User: I have a nanobody and its target, a protein adenylyltransferase or possibly one domain of it.

Target: MTGKTTSVPTGKQTKDTAYFTKILRQHLPALSKQYGISYLGIFGSYVRGEQKEDSDLDVLVEFSETPALSKTPDLFEFIGLKQDLSDMLGIKVDLVMKNALKPGIGERIREEVVQV

Starting nanobody: EVQLVESGGGLVQPGGSLRLSCAASGFTFNNYIIAWFRQAPGKEREGVSGINTGSGTLYYADSVKGRFTISSDNAKNTVYLQMNSLRPEDTAVYYCARLDIDDEYSPFSIRGSYWGKGTLVTVSS

A model of the two together, with the target as the first chain:
């Protein structure tokens, strides 16, 4: 471990990757039951310690038993999950399907993602 | 300025029909999803139907499949929701939304949304 976890605290309660991960783990059983989630992770600026006050939280998702080969999720379940996560975490969530990642950037995301 | 104006709501008896319109201005129909959501008193807002204005792909919630039909007239920048076989549980304020499809990471992601003020549909005898 590098010991370099000293990214700038954001406000009175530090909203960093650990903060968001803890909340997501607490709700994962309910989210999995409601939305059929088989994978949930955080990536992007928060994981790299590069987040700013207006940064979105990048969340990677995969749905169980729905066609994992589908690059198009059920629209309303996707929107519902995005909104539920944003409300739950108090931050705008950019929700991304794991099985639809573009080549190149997708490999980098898979290397940095922190699974919930 | 993106504007979405819903119309066509009203009071109708169970089994009746209504046609909702969503007139859009401030943008041209490109690769957007125009969708209907509804919210009944004391309930969370839920998706009803949507259409990708570029590809023509249609979306329906299970609760409305076979009863509701979405369509668009791209020349008029208008999306329609034909609601047939209405039930009391369809009572809600219906909202039209534009969902912005774009993505840095994947071909499908919703970056933002724009919402109309809604139109009230009441299904009651």
């Amino acid at each position: 471990m590098t010991g370099k976890t000293t990214s700038v605290p954001t406000g009175k309660q530090t909203k960093d990757t650990a903060y968001f991960t803890k909340i997501l783990r607490q709700h994962l059983p309910a989210l999995s039951k409601q939305y059929g989630i088989s994978y949930l992770g955080i990536f992007g600026s928060y994981v790299r310690g590069e987040q700013k006050e207006d940064s979105d939280l990048d969340v990677l998702v995969e749905f169980s038993e729905t066609p994992a080969l589908s690059k198009t999720p059920d629209l309303f379940e996707f929107i519902g999950l995005k909104q539920d996560l944003s409300d739950m975490l108090g931050i705008k969530v950019d929700l991304v399907m794991k099985n639809a990642l573009k080549p190149g950037i997708g490999e980098r995301i898979r290397e940095e993602v922190v699974q919930v | 300025e993106v504007q979405l104006v819903e119309s066509g709501g009203g009071l109708v008896q169970p089994g009746g029909s209504l046609r909702l319109s969503c007139a859009a201005s401030g943008f041209t129909f490109n690769n957007y999803i125009i969708a209907w959501f509804r919210q009944a008193p004391g309930k969370e807002r839920e998706g009803v139907s949507g259409i990708n204005t570029g590809s023509g792909t249609l979306y329906y919630a299970d609760s409305v499949k076979g009863r509701f039909t979405i369509s668009s007239d791209n020349a008029k920048n208008t999306v329609y929701l034909q609601m047939n076989s209405l039930r009391p549980e369809d009572t809600a304020v219906y909202y039209c939304a534009r969902l912005d499809i774009d993505d840095e990471y994947s071909p499908f992601s919703i970056r933002g949304s724009y919402w109309g003020k809604g139109t009230l549909v009441t299904v009651s005898s």

How does the nanobody sit?

Reply: All structures and binding outcomes here are computed, not measured. Numbering runs sequentially along each chain, without an antibody scheme.

The binder's I33 (CDR1), F37 (framework) and Y59 (CDR2) cover a hydrophobic helical patch formed by target L75, F76 and I79. CDR3 supplies the rest: its Y105 nestles among target F43, V96, I105 and I109, while hydrogen bonds tie the loop to target K102 and D94. This design is our initial baseline.

User: The first step is Y59L, replacing the tyrosine against target L75 and F76. Weaker or stronger?

Reply: Weaker, by prediction. The variant has no reliable placement on the target. Leucine is hydrophobic too, but may lack the ring's reach and broad face. Y59 stays.

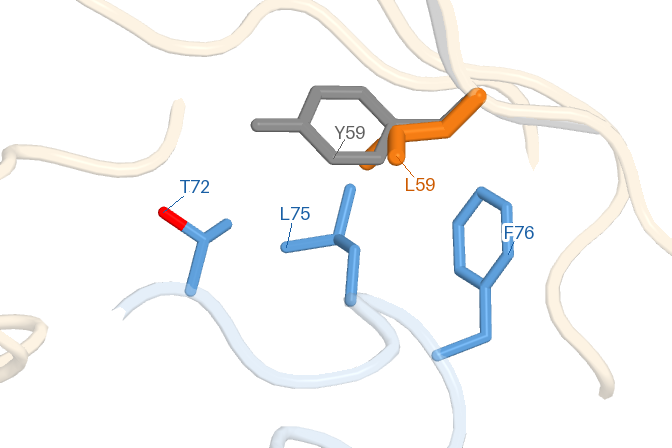
Y59L overlaid on the earlier pose near target L75 and F76, with the old side chain gray, the new one orange and target residues blue. In every panel, a dashed line is a polar contact in that particular model; some don't hold up in repeat predictions, and the text doesn't count them.

User: S106 in CDR3 touches target A100. Is S106P bad news for binding?

Reply: Yes, predicted binding suffers, and the docking becomes uncertain. Proline restricts the backbone and removes its amide hydrogen, which may not suit this stretch. The baseline holds.

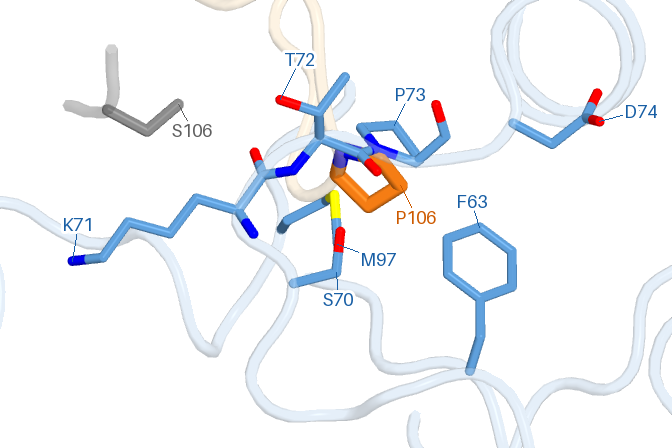
S106P overlaid on the earlier pose, with target T72, P73 and M97.

User: In CDR3, L99 and I110 touch target I79, and F108 touches target P73, L75 and F78. What would you expect from L99F, F108W and I110L together?

Reply: Expect much stronger binding. F99 keeps the I79 contact, W108 lies against target L75, F78, M97 and A100, and L110 meets target F78 and K82. W108 and L110 also form backbone hydrogen bonds with target M97 and L95, respectively.

Binder G112 and S113 gain hydrogen bonds to target K82 and Q83, while binder P107 loses target A100 and S109 loses its bond to target D94. The loop seems to resettle along the target's strand, though no single change can take the credit. This becomes the baseline.

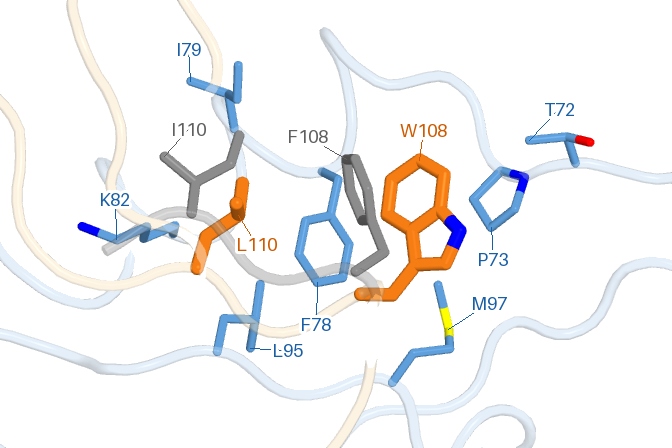
F108W and I110L with target F78, K82, L95 and M97.

User: Next come S106Y, W108L and S113L. S106 bonds to target A100's backbone, W108 sits by target F78 and M97, and S113 bonds to target Q83. Stronger or weaker?

Reply: Far weaker in the prediction, with no dependable docking. Crowding at 106, lost aromatic surface at 108 and a lost hydrogen bond at 113 could each contribute. None is kept.

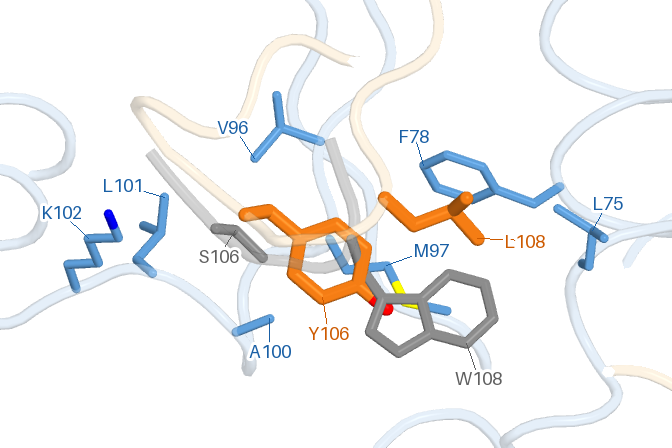
W108L and S106Y with target F78, M97 and A100.

User: G54 in CDR2 has no steady contact with the target. Is G54L bad news?

Reply: No, it's neutral news: predicted binding is about the same. L54 finds no steady partner either, which probably explains the tolerance, although binder W108 loses touch with target L75. The baseline keeps G54.

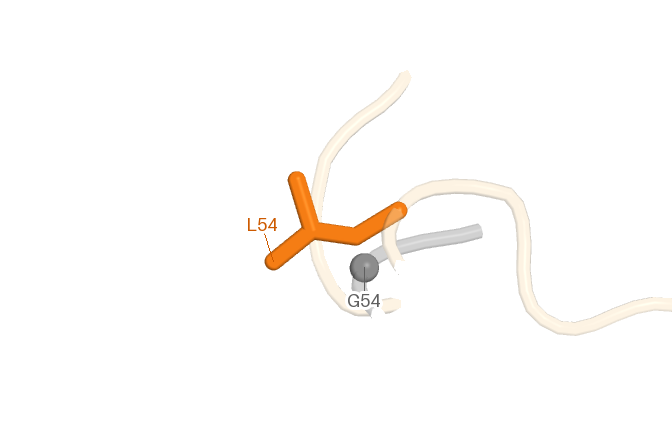
G54L, with no target residue close enough to draw.

User: What should I expect from W108F, L110I and S113D? W108 and L110 hold target F78 and bond to the strand, and S113 bonds to target Q83.

Reply: Expect weaker binding. F108 touches target T72, P73, M97 and A100, but gives up L75, F78 and the backbone bond. I110 keeps the leucine's contacts. D113 forms a salt bridge with target K82, while binder G112 loses its bond to that lysine. The new charge pair apparently cannot offset the losses, so the baseline stands.

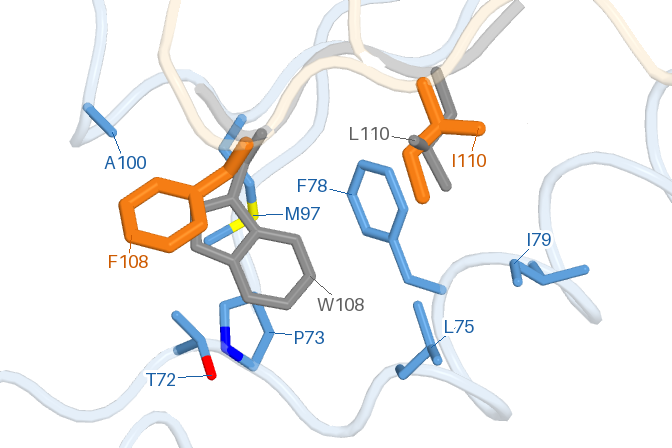
W108F and L110I with target P73, F78 and M97.

User: Take those same residues, with their hydrophobic contacts and hydrogen bonds, and make W108Y, L110G and S113D. Weaker or stronger?

Reply: Much weaker, as modelled, and no convincing complex forms. Glycine removes the side chain that covers target F78 and K82, a plausible cost, but the other changes may share the blame. The set is dropped.

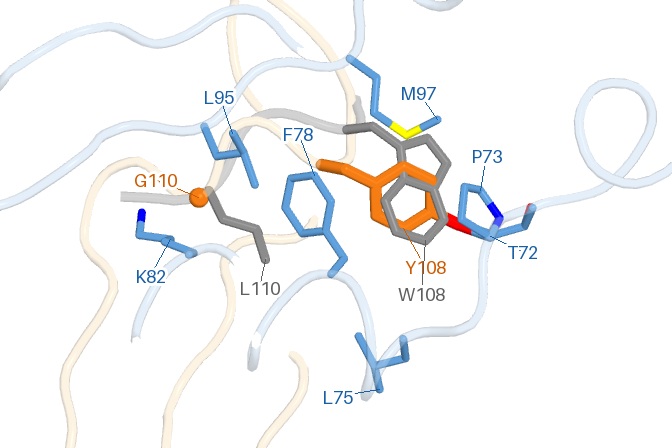
W108Y and L110G with target F78, K82 and M97.

User: The backbone of G112 in CDR3 bonds to target K82. Does G112N spell trouble?

Reply: Yes, computed binding falls. N112 only grazes target D56, K82 and K92, and the bond is gone. The loop may need glycine's small size or unusual backbone angles here, so G112 remains.

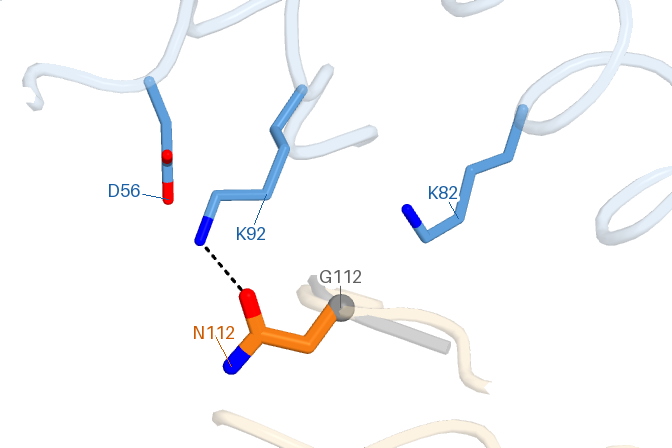
G112N with target D56, K82 and K92.

User: In CDR3, E104 brushes target K102 and I105, S106 bonds to target A100, and R111 forms a salt bridge with target D94. What would E104D, S106M and R111L do?

Reply: Expect binding to weaken. D104 gains a backbone bond with target K102 and contact with I105, M106 bonds to A100 through its backbone, and binder P107 regains A100. But L111 touches target D94 without a charge to pair with it, and binder Y105, G112 and S113 lose hydrogen bonds. Those losses probably outweigh the gains. The baseline is unchanged.

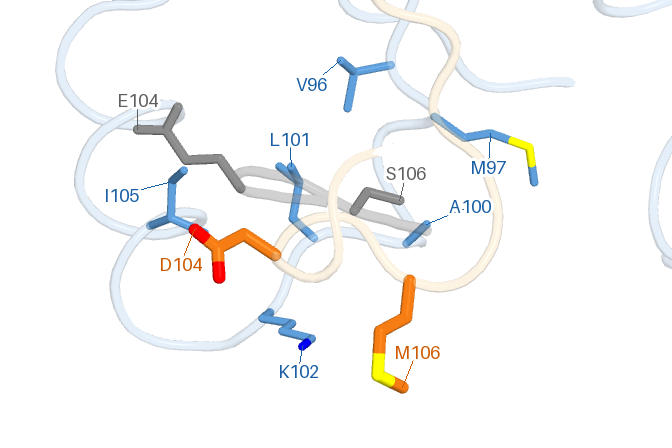
S106M and E104D with target A100, K102 and I105.

User: G50 in CDR2 skims target F76, R111 pairs with target D94, and S113 bonds to target Q83. With G50L, R111L and S113E, weaker or stronger?

Reply: Far weaker is the prediction, with no trustworthy placement. The salt bridge is again impossible, and leucine at 50 might crowd target F76, but the effects cannot be separated. Nothing carries forward.

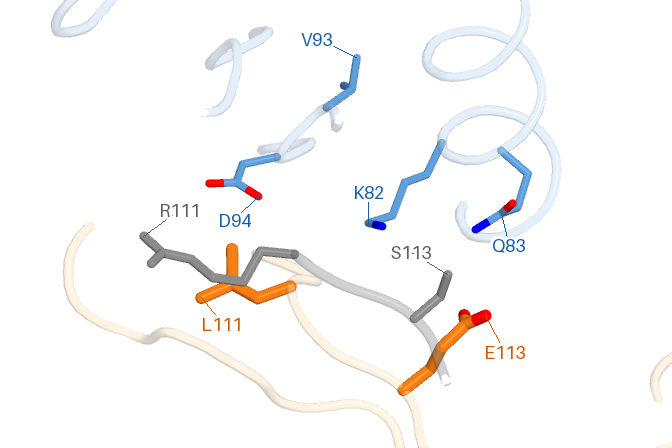
R111L and S113E with target K82, Q83 and D94.

User: I33 touches target L75, G54 has no steady partner, and E104 brushes target K102 and I105. Are I33V, G54L and E104Y bad news?

Reply: No, good news: predicted binding rises. V33 keeps L75, L54 still has no steady contact, Y104 rests against target I105, and binder F99 adds target K82. An aromatic ring suits isoleucine better than a carboxylate does, so E104Y is a plausible contributor, though it is not isolated. All three enter the baseline.

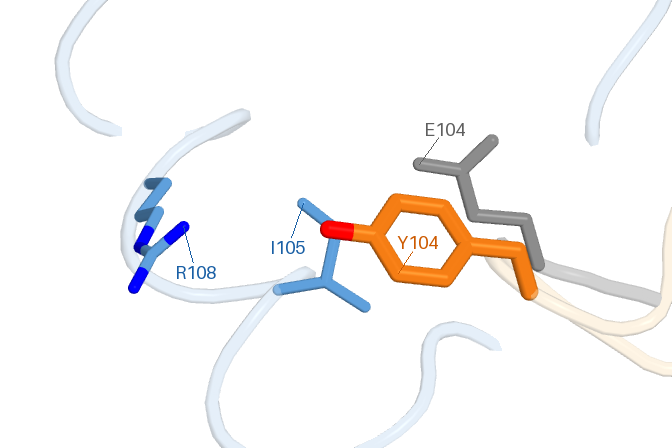
E104Y with target I105 and R108.

User: What would you expect from G112I, at the glycine whose backbone bonds to target K82?

Reply: Expect far weaker binding, with the docking left unresolved. As with asparagine, the likely problem is having a side chain at all, and branched isoleucine restricts the backbone further. Glycine stays.

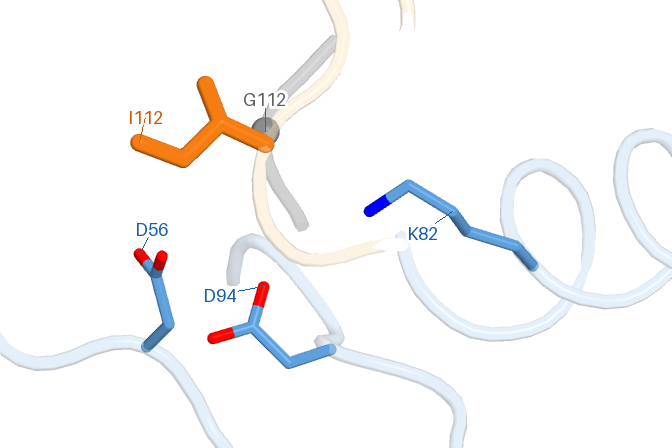
G112I with target D56, K82 and D94.

User: S106 touches target A100 and bonds to its backbone. With S106G, weaker or stronger?

Reply: Stronger, the prediction says. G106 only skims target A100 and K102, and binder D103 loses a salt bridge with K102, yet binder Y105 gains target L101. The contacts alone don't explain the improvement. Added flexibility may let neighboring residues seat better, which would fit proline's poorer result. S106G joins the baseline.

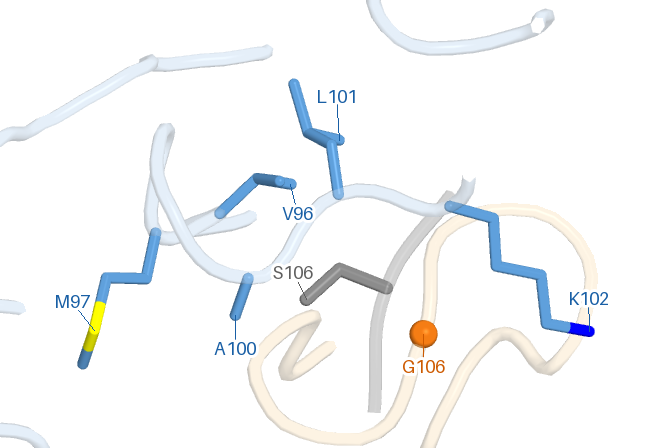
S106G with target A100, L101 and K102.

User: In CDR3, S109 touches target V96, R111 pairs with target D94, and S113 bonds to target Q83. Do S109N, R111H and S113T hurt?

Reply: Yes, predicted binding drops sharply. N109 keeps V96, H111 touches D94 without the salt bridge, and T113 only brushes target K82 and Q83. Binder P107 picks up target A100, but W108 loses it, Y105 loses target L101, and L110 loses its bond to target L95. Shorter, mostly neutral histidine is probably a poor substitute for arginine, though the whole loop seems disturbed. The baseline holds.

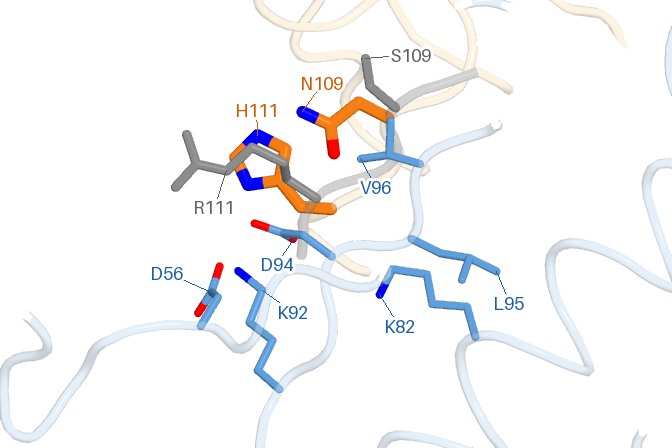
R111H and S109N with target D94, L95 and V96.

User: D103 in CDR3 has a backbone hydrogen bond with target K102. What should I expect from D103S?

Reply: Expect roughly unchanged binding. S103 keeps that bond, suggesting the acidic side chain adds little in this baseline. D103 is retained.

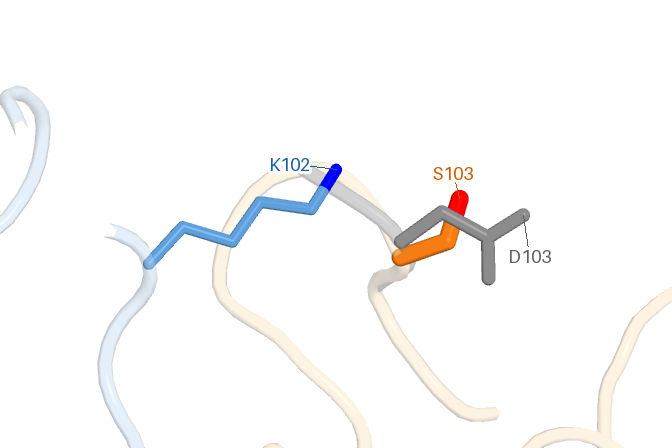
D103S with target K102.

User: V33 touches target L75, L110 holds target F78, K82 and L95, and G112 bonds to target K82. With V33I, L110S and G112L, weaker or stronger?

Reply: Much weaker, as computed, and without a credible docking. Isoleucine at 33 is compatible with earlier baselines, so suspicion falls on the polar serine at 110 and the lost glycine at 112. These changes are discarded.

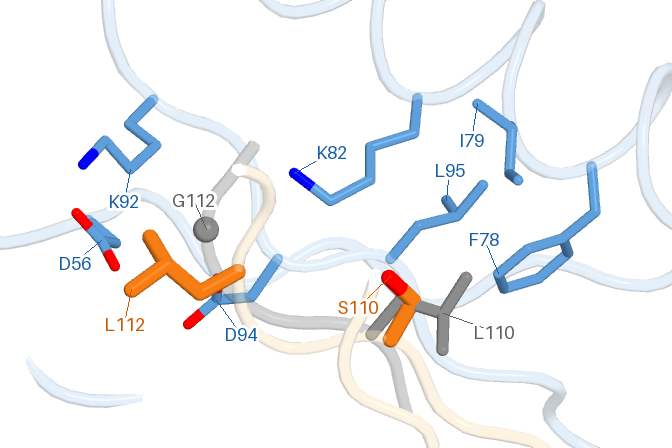
L110S and G112L with target F78, K82 and L95.

User: Which design comes out best overall?

Reply: The one carrying I33V, G54L, L99F, E104Y, S106G, F108W and I110L. It has a confidently modelled interface and far stronger predicted binding than the start.

Final nanobody: EVQLVESGGGLVQPGGSLRLSCAASGFTFNNYVIAWFRQAPGKEREGVSGINTLSGTLYYADSVKGRFTISSDNAKNTVYLQMNSLRPEDTAVYYCARFDIDDYYGPWSLRGSYWGKGTLVTVSS

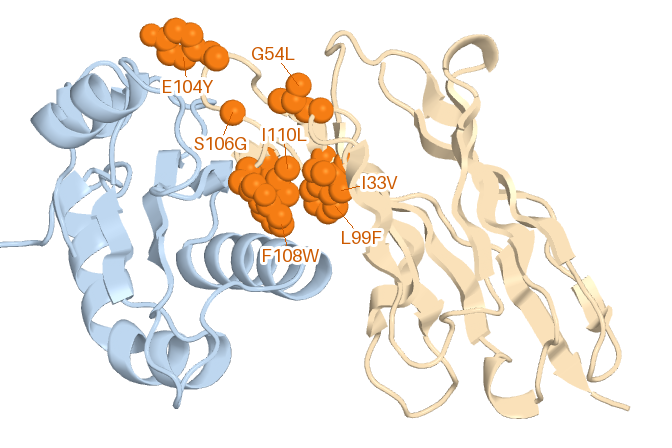
The final complex, with the target pale blue, the binder pale orange and side chains that differ from the start as orange spheres.

User: So what does this target want from a binder?

Reply: The predictions favor hydrophobic cover for target L75, F76, F78 and I79, supplied by binder V33, F37, Y59, F99, W108 and L110. Binder Y104 and Y105 add aromatic cover around target I105, while the backbones of W108 and L110 bond to the target's strand. At the polar edge, the favored binder residues are positively charged R111 for target D94 and small, polar S113 for target Q83. Glycine is preferred at binder 106 and 112, whereas 54 and 103 tolerate the changes tried.

Single changes argue against leucine at binder 59, proline at 106 and side chains at 112. Shrinking W108, stripping L110's hydrophobic side chain, and replacing R111 or S113 also look unfavorable, though that evidence comes only from combined changes.